The target is a restriction endonuclease from Gammaproteobacteria.

Target sequence: MNELLINKTYSCPYCGERIDTFIDTSQGNHQTVEDCSVCCRPIELNIEIDISSQEVNLTAQTDSE

Starting antibody Fv, numbered sequentially along each chain: VH: EVQLVESGGGLVQPGGSLRLSCAASGFTVSSHLIHWVRQAPGKGLEWVGWISSKRDKTNYADSVKGRFTISADTSKNTAYLQMNSLRAEDTAVYYCARFQNLKKITEDTSPSFAYWGQGTLVTVSS VL: DIQMTQSPSSLSASVGDRVTITCRASQDLEYGVAWYQQKPGKAPKLLIYSASTLQSGVPSRFSGSGSGTDFTLTISSLQPEDFATYYCQQAYTSSFTFGQGTKVEIK

This is the structural model for those sequences.
Amino acid sequence: MNELLINKTYSCPYCGERIDTFIDTSQGNHQTVEDCSVCCRPIELNIEIDISSQEVNLTAQTDSE
Amino acid sequence: EVQLVESGGGLVQPGGSLRLSCAASGFTVSSHLIHWVRQAPGKGLEWVGWISSKRDKTNYADSVKGRFTISADTSKNTAYLQMNSLRAEDTAVYYCARFQNLKKITEDTSPSFAYWGQGTLVTVSS
Amino acid sequence: DIQMTQSPSSLSASVGDRVTITCRASQDLEYGVAWYQQKPGKAPKLLIYSASTLQSGVPSRFSGSGSGTDFTLTISSLQPEDFATYYCQQAYTSSFTFGQGTKVEIK
């Protein structure tokens, strides 16, 4: 695993399954979508990187559908 | 207001079948997963399964796999629990339940069951 | 399956007492624990989610703490209406597991 990819975990907002994902920090702040591997609903992920601490913050959101 | 109302409980013999209904109001059943949770008399809570009707996905506890089927009818805004090959140990109050309204969550958030129906009793006895 | 072990299985306390109920998980749950109150003949009521977050409408005398494998529900000043059974629940997988329950009786 290269040092620009980090592992994060979050709960699927639909089914509650704890999900492992990898975040590409080279893109800076960004948004992406992935399907829950369990309930198959699309999850919107918002990635924010704190410049001073290099801490990566993730929020998960249900789709509008 | 979100409401869930179970119905269809009753007395059934071992090996029999019964279908429970979970009528939803205040939300559409396709927008959330509907869960079934049961509680045997004098015992604790046991999760039974869920349905994600928008994706036609279900999941079940090992204790009921192959015998129970969860389905939904979006036109009636209702989920169903079809119980087959019933055993005495399936005797319980059956609840349907749904997560709280958390559209956007952080890494440390774990949604949980904020909405429950009143329950319907299923008794499996000779 | 994730096992959730509550203790004690029952307790008696007086109005105004501080009550503590614990829950131990068979694996690391991070913050993925909920607490429920259930009175006889009623559906469970969500008190705490994400280990320490108070559900809307729940009195502030209820609090939750812990992470990983050890979690605690605390009632800071027990009231007569708090006579009930309390359950913890792992909210880490979508195949949920509940603790066996703790019955709280008022002396």

Every structure and outcome here reflects a prediction of the interface, not a laboratory measurement.

The first mutant combines heavy-chain Ser52Thr, Arg55Lys, Ile105Leu and Thr109Gln, and is predicted to boost binding over the start. In CDR-H2, Thr52 gains packing and a hydrogen bond with target Arg41. Lys55 gives up a hydrogen bond to the target Cys40 backbone but no longer holds a positive charge close to that arginine. In CDR-H3, Leu105 and Gln109 keep their backbone bonds to target Ala60 and Ser11. A better fit around the arginine may explain the gain, though no mutation is isolated. All four carry forward as the current lead.

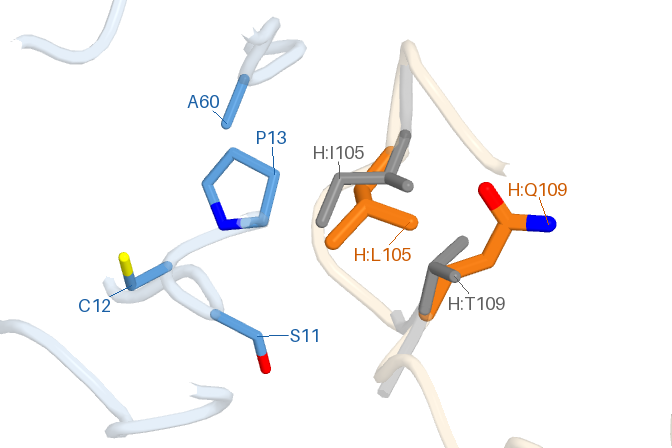
Heavy-chain Ile105Leu and Thr109Gln, old side chains in gray and new in orange, with target Ser11, Pro13 and Ala60 in blue. Here and below, any dashes link polar atoms that lie close in one sampled model; the text counts only contacts that most of the models share.

Heavy-chain Lys104Ser, Leu105Tyr and Asp108His with light-chain Tyr92Gly rank far lower. The replaced residues packed against target Ser11, Pro13, Arg18 and Thr59, but the mutant yields no reliable complex to show which change matters.

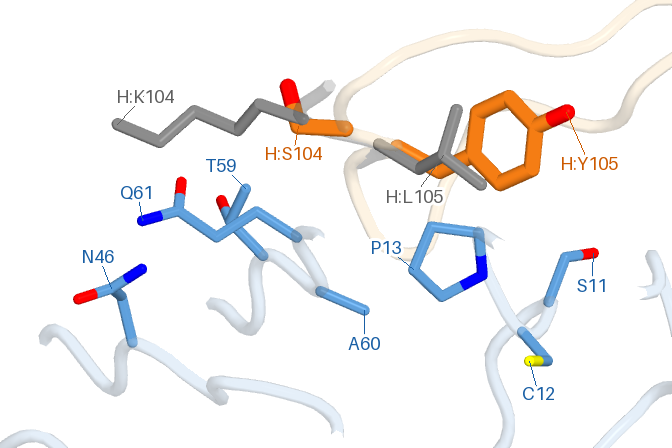
Heavy-chain Leu105Tyr and Lys104Ser near target Ser11, Pro13 and Thr59.

With heavy-chain Lys55Asp, Lys104Thr, Glu107Phe and Asp108Glu, the design comes out behind in the prediction. Phe107 still rests on target Leu58 but cannot replace the glutamate's salt bridge to target Lys8, and Asp55 loses the packing on target Cys40 and Arg41. Either loss could be responsible, while the other two positions keep their contacts.

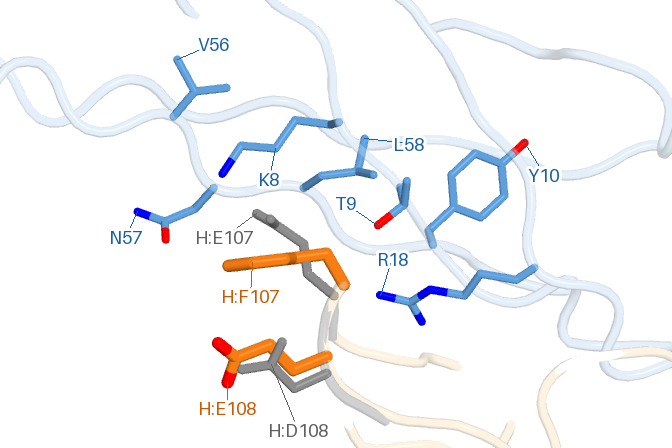
Heavy-chain Glu107Phe and Asp108Glu with target Lys8, Arg18 and Leu58.

Heavy-chain Lys104Glu alone is predicted to diminish binding sharply. The lysine lay against target Thr59, whereas the glutamate leaves no dependable docking arrangement. That contact hardly explains so large a drop, but the target is acidic overall and may repel a negative charge here.

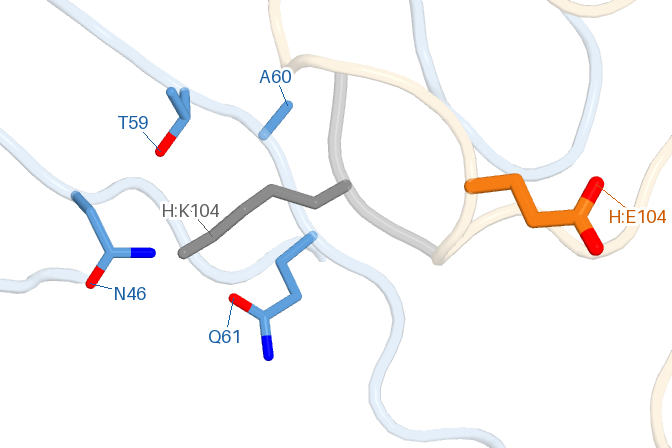
Heavy-chain Lys104Glu overlaid on the current lead's pose, beside target Thr59 and Gln61.

Heavy-chain Phe99Thr, Lys104Asp, Leu105Lys and Glu107Leu, all in CDR-H3, rank much lower. The antibody cannot be placed with confidence. These mutations remove the ring covering target Tyr14, Cys15 and Gly16, the hydrophobic partner of target Pro13 and the acid paired with target Lys8, and again make heavy-chain position 104 negative. Any could contribute.

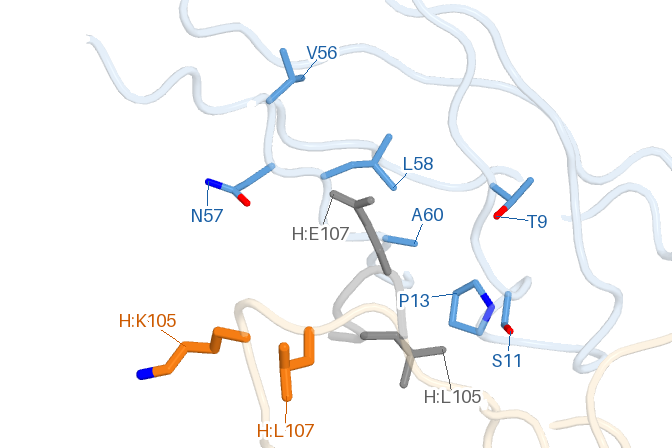
Heavy-chain Glu107Leu and Leu105Lys overlaid on the current lead's pose, near target Pro13 and Leu58.

Combining heavy-chain Leu105Arg and Thr106Lys with light-chain Tyr92Leu and Thr93Leu puts the design far behind in the prediction. No trustworthy complex emerges. Both threonines only grazed the target, so the likelier causes are the loss of leucine on target Pro13 or of tyrosine on target Arg18.

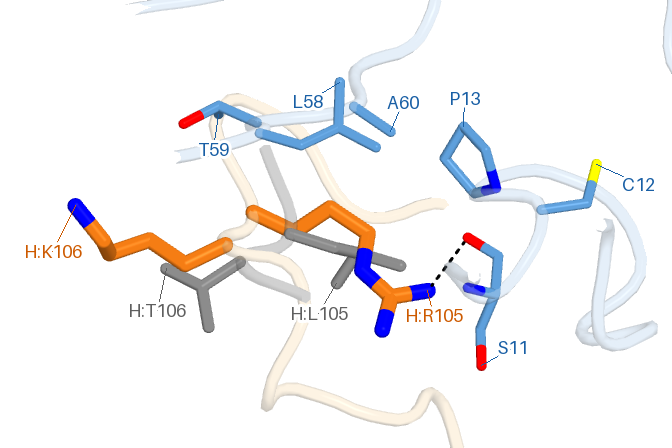
Heavy-chain Leu105Arg and Thr106Lys with target Pro13, Leu58 and Thr59.

A mutant carrying heavy-chain Ser31Arg, Leu33Gly and Lys57Tyr plus light-chain Glu30Leu ranks far lower. Its placement is uncertain, but glycine cannot cover target Tyr14 and Cys15 as the CDR-H1 leucine did, and leucine cannot replace the CDR-L1 salt bridge to target Arg18.

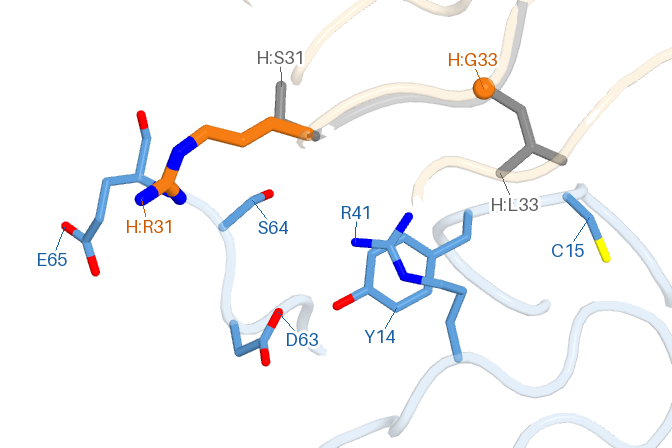
Heavy-chain Ser31Arg and Leu33Gly overlaid on the current lead's pose, near target Tyr14, Cys15 and Arg41.

On its own, heavy-chain Leu105Val is predicted to diminish binding. Valine keeps the backbone bond to target Ala60 and the contact with target Pro13, but no longer packs against target Ser11. Nearby, heavy-chain Pro111 loses its packing on target Gly16, while heavy-chain Ser110 gains a hydrogen bond to target Ser11. Both leucine and the original isoleucine reach that serine, suggesting that valine is too short.

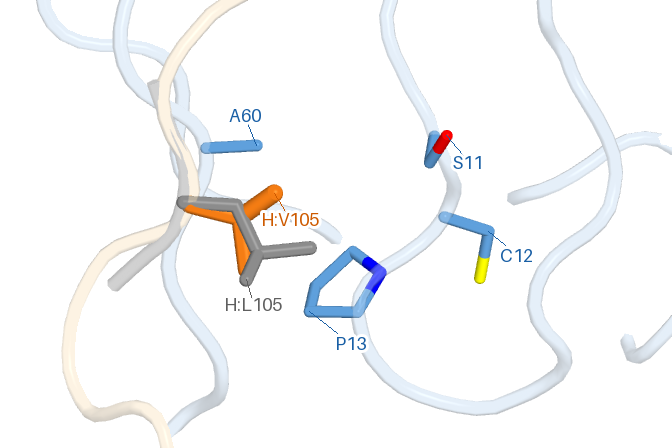
Heavy-chain Leu105Val among target Ser11, Pro13 and Ala60.

Heavy-chain Leu105Val and Glu107Asp together with light-chain Tyr92Val and Ser94Pro come out far behind in the prediction. Heavy-chain Asp107 preserves the salt bridge to target Lys8, but both it and light-chain Val92 lose backbone hydrogen bonds to target Arg18. Light-chain Pro94, lacking a hydroxyl and an amide hydrogen, forfeits both bonds to target Glu17. The antibody also shifts, shedding contacts with target Tyr14, Cys39 and Arg41, so the damage appears widely spread.

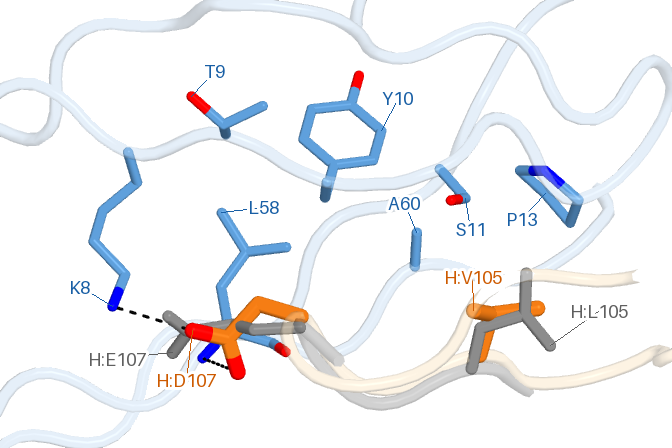
Heavy-chain Glu107Asp and Leu105Val with target Lys8, Pro13 and Leu58.

Light-chain Phe96Arg, in CDR-L3, is predicted to boost binding. The phenylalanine merely brushed target Cys15, whereas arginine packs against target Gly16 and hydrogen-bonds to its backbone. Glycine leaves its backbone accessible, which plausibly suits a long hydrogen-bond donor. Light-chain Thr93 also settles against target Glu17, although heavy-chain Lys103 loses a backbone bond to target Thr62. This mutant becomes the current lead.

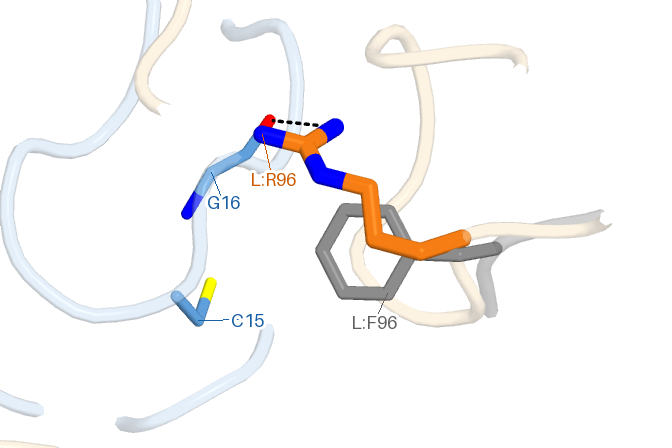
Light-chain Phe96Arg beside target Cys15 and Gly16.

Heavy-chain Lys54Leu and Thr106Ala with light-chain Thr93Ile and Ser94Asp rank far lower than the current lead. Light-chain Asp94 trades two hydrogen bonds to target Glu17 for a like charge beside it, and neighboring Ile93 loses touch with the same glutamate. Repulsion is a plausible cause, accompanied by lost heavy-chain packing on target Tyr14, Val38 and Cys39.

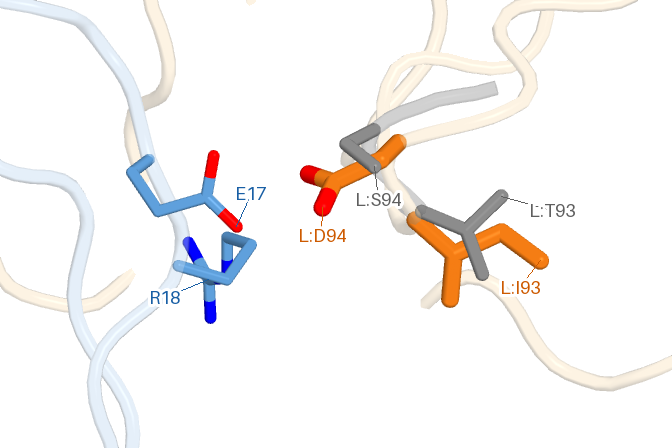
Light-chain Ser94Asp and Thr93Ile near target Glu17 and Arg18, with the old binder overlaid on the new pose.

Predicted binding falls steeply with heavy-chain Ser30Arg and Ser53Gly plus light-chain Ala91Leu and Ser94Ala.

Light-chain Ala94 loses both of the serine's bonds to target Glu17 and its packing on target Cys15, and the other three new residues make no lasting contact. Heavy-chain Trp50 exchanges target Cys39 for Glu17, but the new contacts apparently do not compensate.

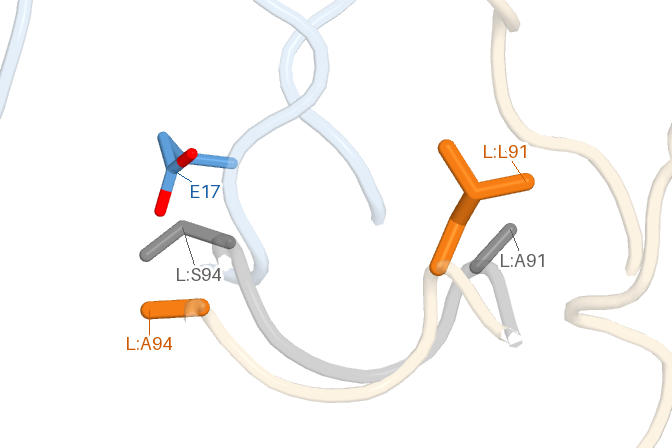
Light-chain Ser94Ala and Ala91Leu near target Glu17, with the old binder overlaid on the new pose.

Heavy-chain Ser30Tyr and Phe99Trp, joined by light-chain Ala91Arg and Ser94Thr, rank much lower. The prediction settles on no credible complex. Larger side chains may crowd the stretch from target Tyr14 to Glu17, where heavy-chain Phe99 and light-chain Ser94 sat, but there are no new contacts to confirm this.

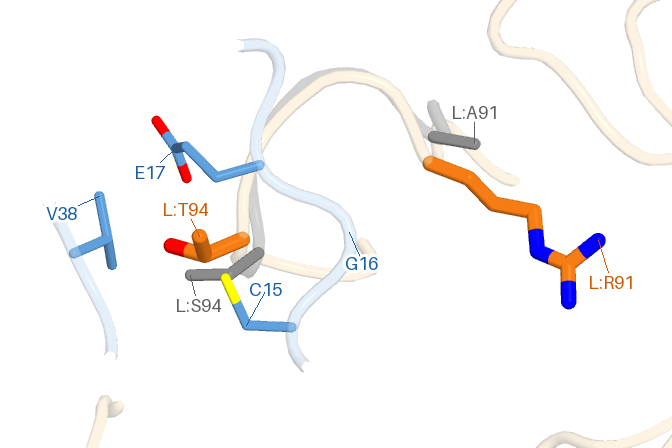
Light-chain Ser94Thr and Ala91Arg overlaid on the current lead's pose, near target Cys15, Gly16 and Glu17.

Heavy-chain Lys54Gly leaves predicted binding about unchanged. The lysine packed against target Arg41 while bringing a like charge close to it. Glycine removes both effects, which may cancel. The current lead keeps its lysine.

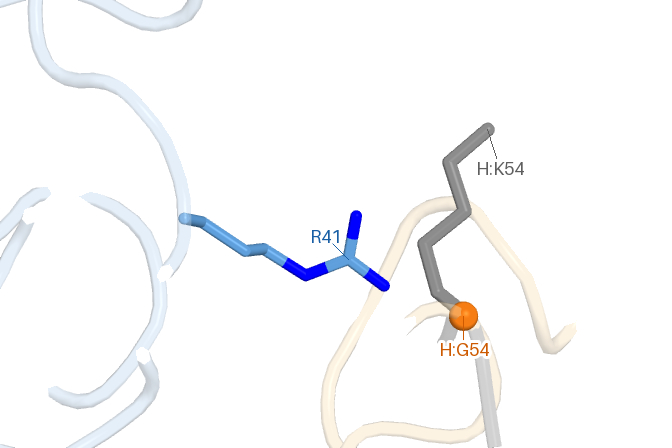
Heavy-chain Lys54Gly beside target Arg41.

Heavy-chain Ser30Trp, Leu33Ile and Ser110Ala with light-chain Thr93Ser rank about level and are not carried forward. In the heavy chain, Ile33 covers target Tyr14 and Cys15 as leucine did, and Trp30 stays peripheral. Ala110 drops a hydrogen bond to target Ser11, and light-chain Ser93 loosens from target Glu17, perhaps offset by neighbors' new contacts with target Arg41 and Glu17.

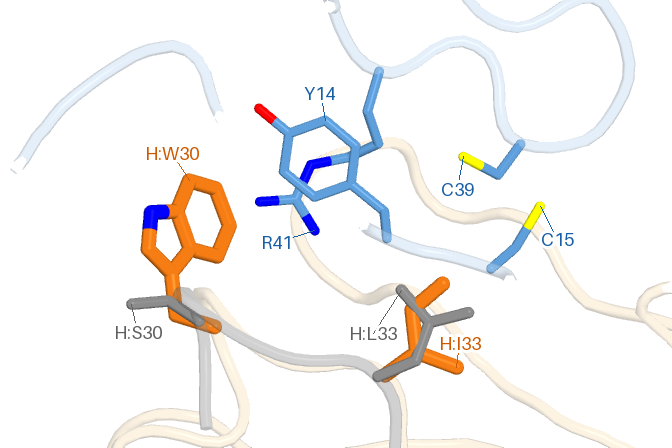
Heavy-chain Leu33Ile and Ser30Trp with target Tyr14, Cys15 and Arg41.

By itself, heavy-chain Leu105Arg is predicted to diminish binding greatly. Leucine fitted against target Ser11 and Pro13, whereas arginine gives no reliable placement. A long, charged side chain probably suits this site poorly, which could also account for the earlier mutant containing it.

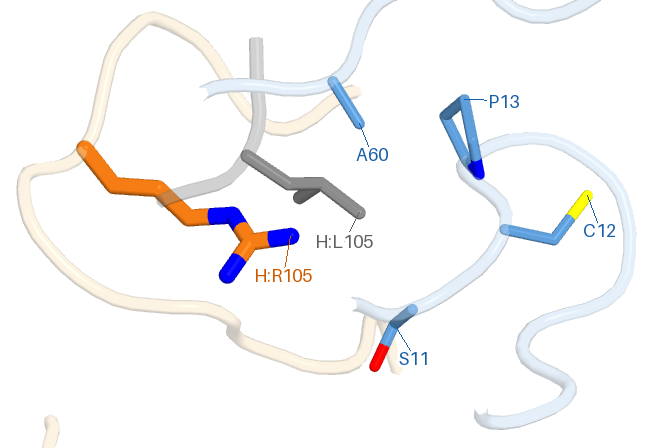
Heavy-chain Leu105Arg overlaid on the current lead's pose, among target Ser11, Pro13 and Ala60.

Light-chain Glu30Asp comes out roughly even in the prediction, and the current lead stands. The shorter acid loses the hydrogen bond to target Thr9 but keeps the salt bridge to target Arg18, suggesting that the hydrogen bond is dispensable.

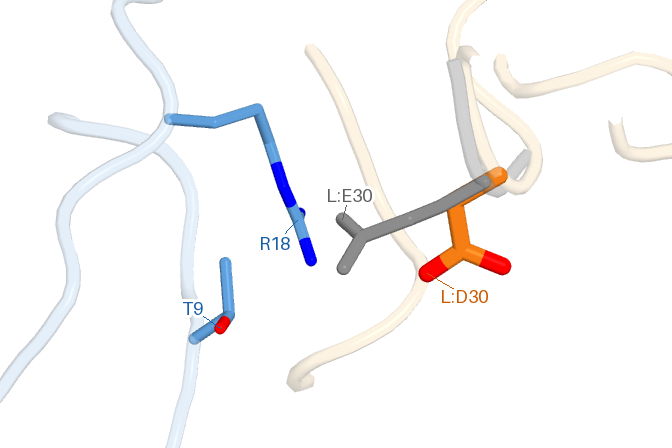
Light-chain Glu30Asp with target Thr9 and Arg18.

The best design overall carries heavy-chain Ser52Thr, Arg55Lys, Ile105Leu and Thr109Gln with light-chain Phe96Arg. It ranks higher than the start, and its interface is predicted with moderate confidence.

Final sequence: VH: EVQLVESGGGLVQPGGSLRLSCAASGFTVSSHLIHWVRQAPGKGLEWVGWITSKKDKTNYADSVKGRFTISADTSKNTAYLQMNSLRAEDTAVYYCARFQNLKKLTEDQSPSFAYWGQGTLVTVSS VL: DIQMTQSPSSLSASVGDRVTITCRASQDLEYGVAWYQQKPGKAPKLLIYSASTLQSGVPSRFSGSGSGTDFTLTISSLQPEDFATYYCQQAYTSSRTFGQGTKVEIK

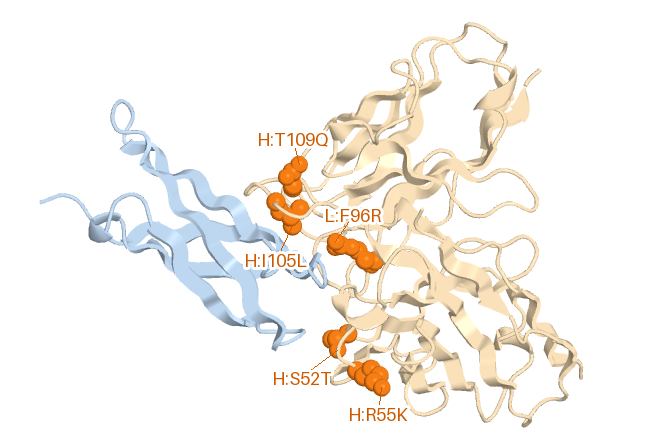
The whole final complex, target in pale blue and binder in pale orange, with side chains that differ from the start as orange spheres.

Single mutations give the clearest guidance. The predictions favor a medium-sized hydrophobic side chain at heavy-chain 105 against target Ser11 and Pro13, with leucine ahead of valine and far ahead of arginine. They also favor arginine at light-chain 96, reaching the target Gly16 backbone, and lysine over glutamate at heavy-chain 104.

Combined mutations support the rest less directly. The predictions favor keeping heavy-chain Phe99 and an aliphatic residue at heavy-chain 33 over target Tyr14 and Cys15, acids at heavy-chain 107 and light-chain 30 for target Lys8 and Arg18 respectively, light-chain Tyr92 against target Arg18, and light-chain Ser94 bonding to target Glu17. Heavy-chain Trp50 covers target Val38 and Cys39 but is untested, while heavy-chain Lys54 appears expendable. The changes to avoid, on these predictions, are a negative charge at heavy-chain 104, a charged or undersized residue at heavy-chain 105, and those that cost the light chain its hydrogen bonds to target Glu17.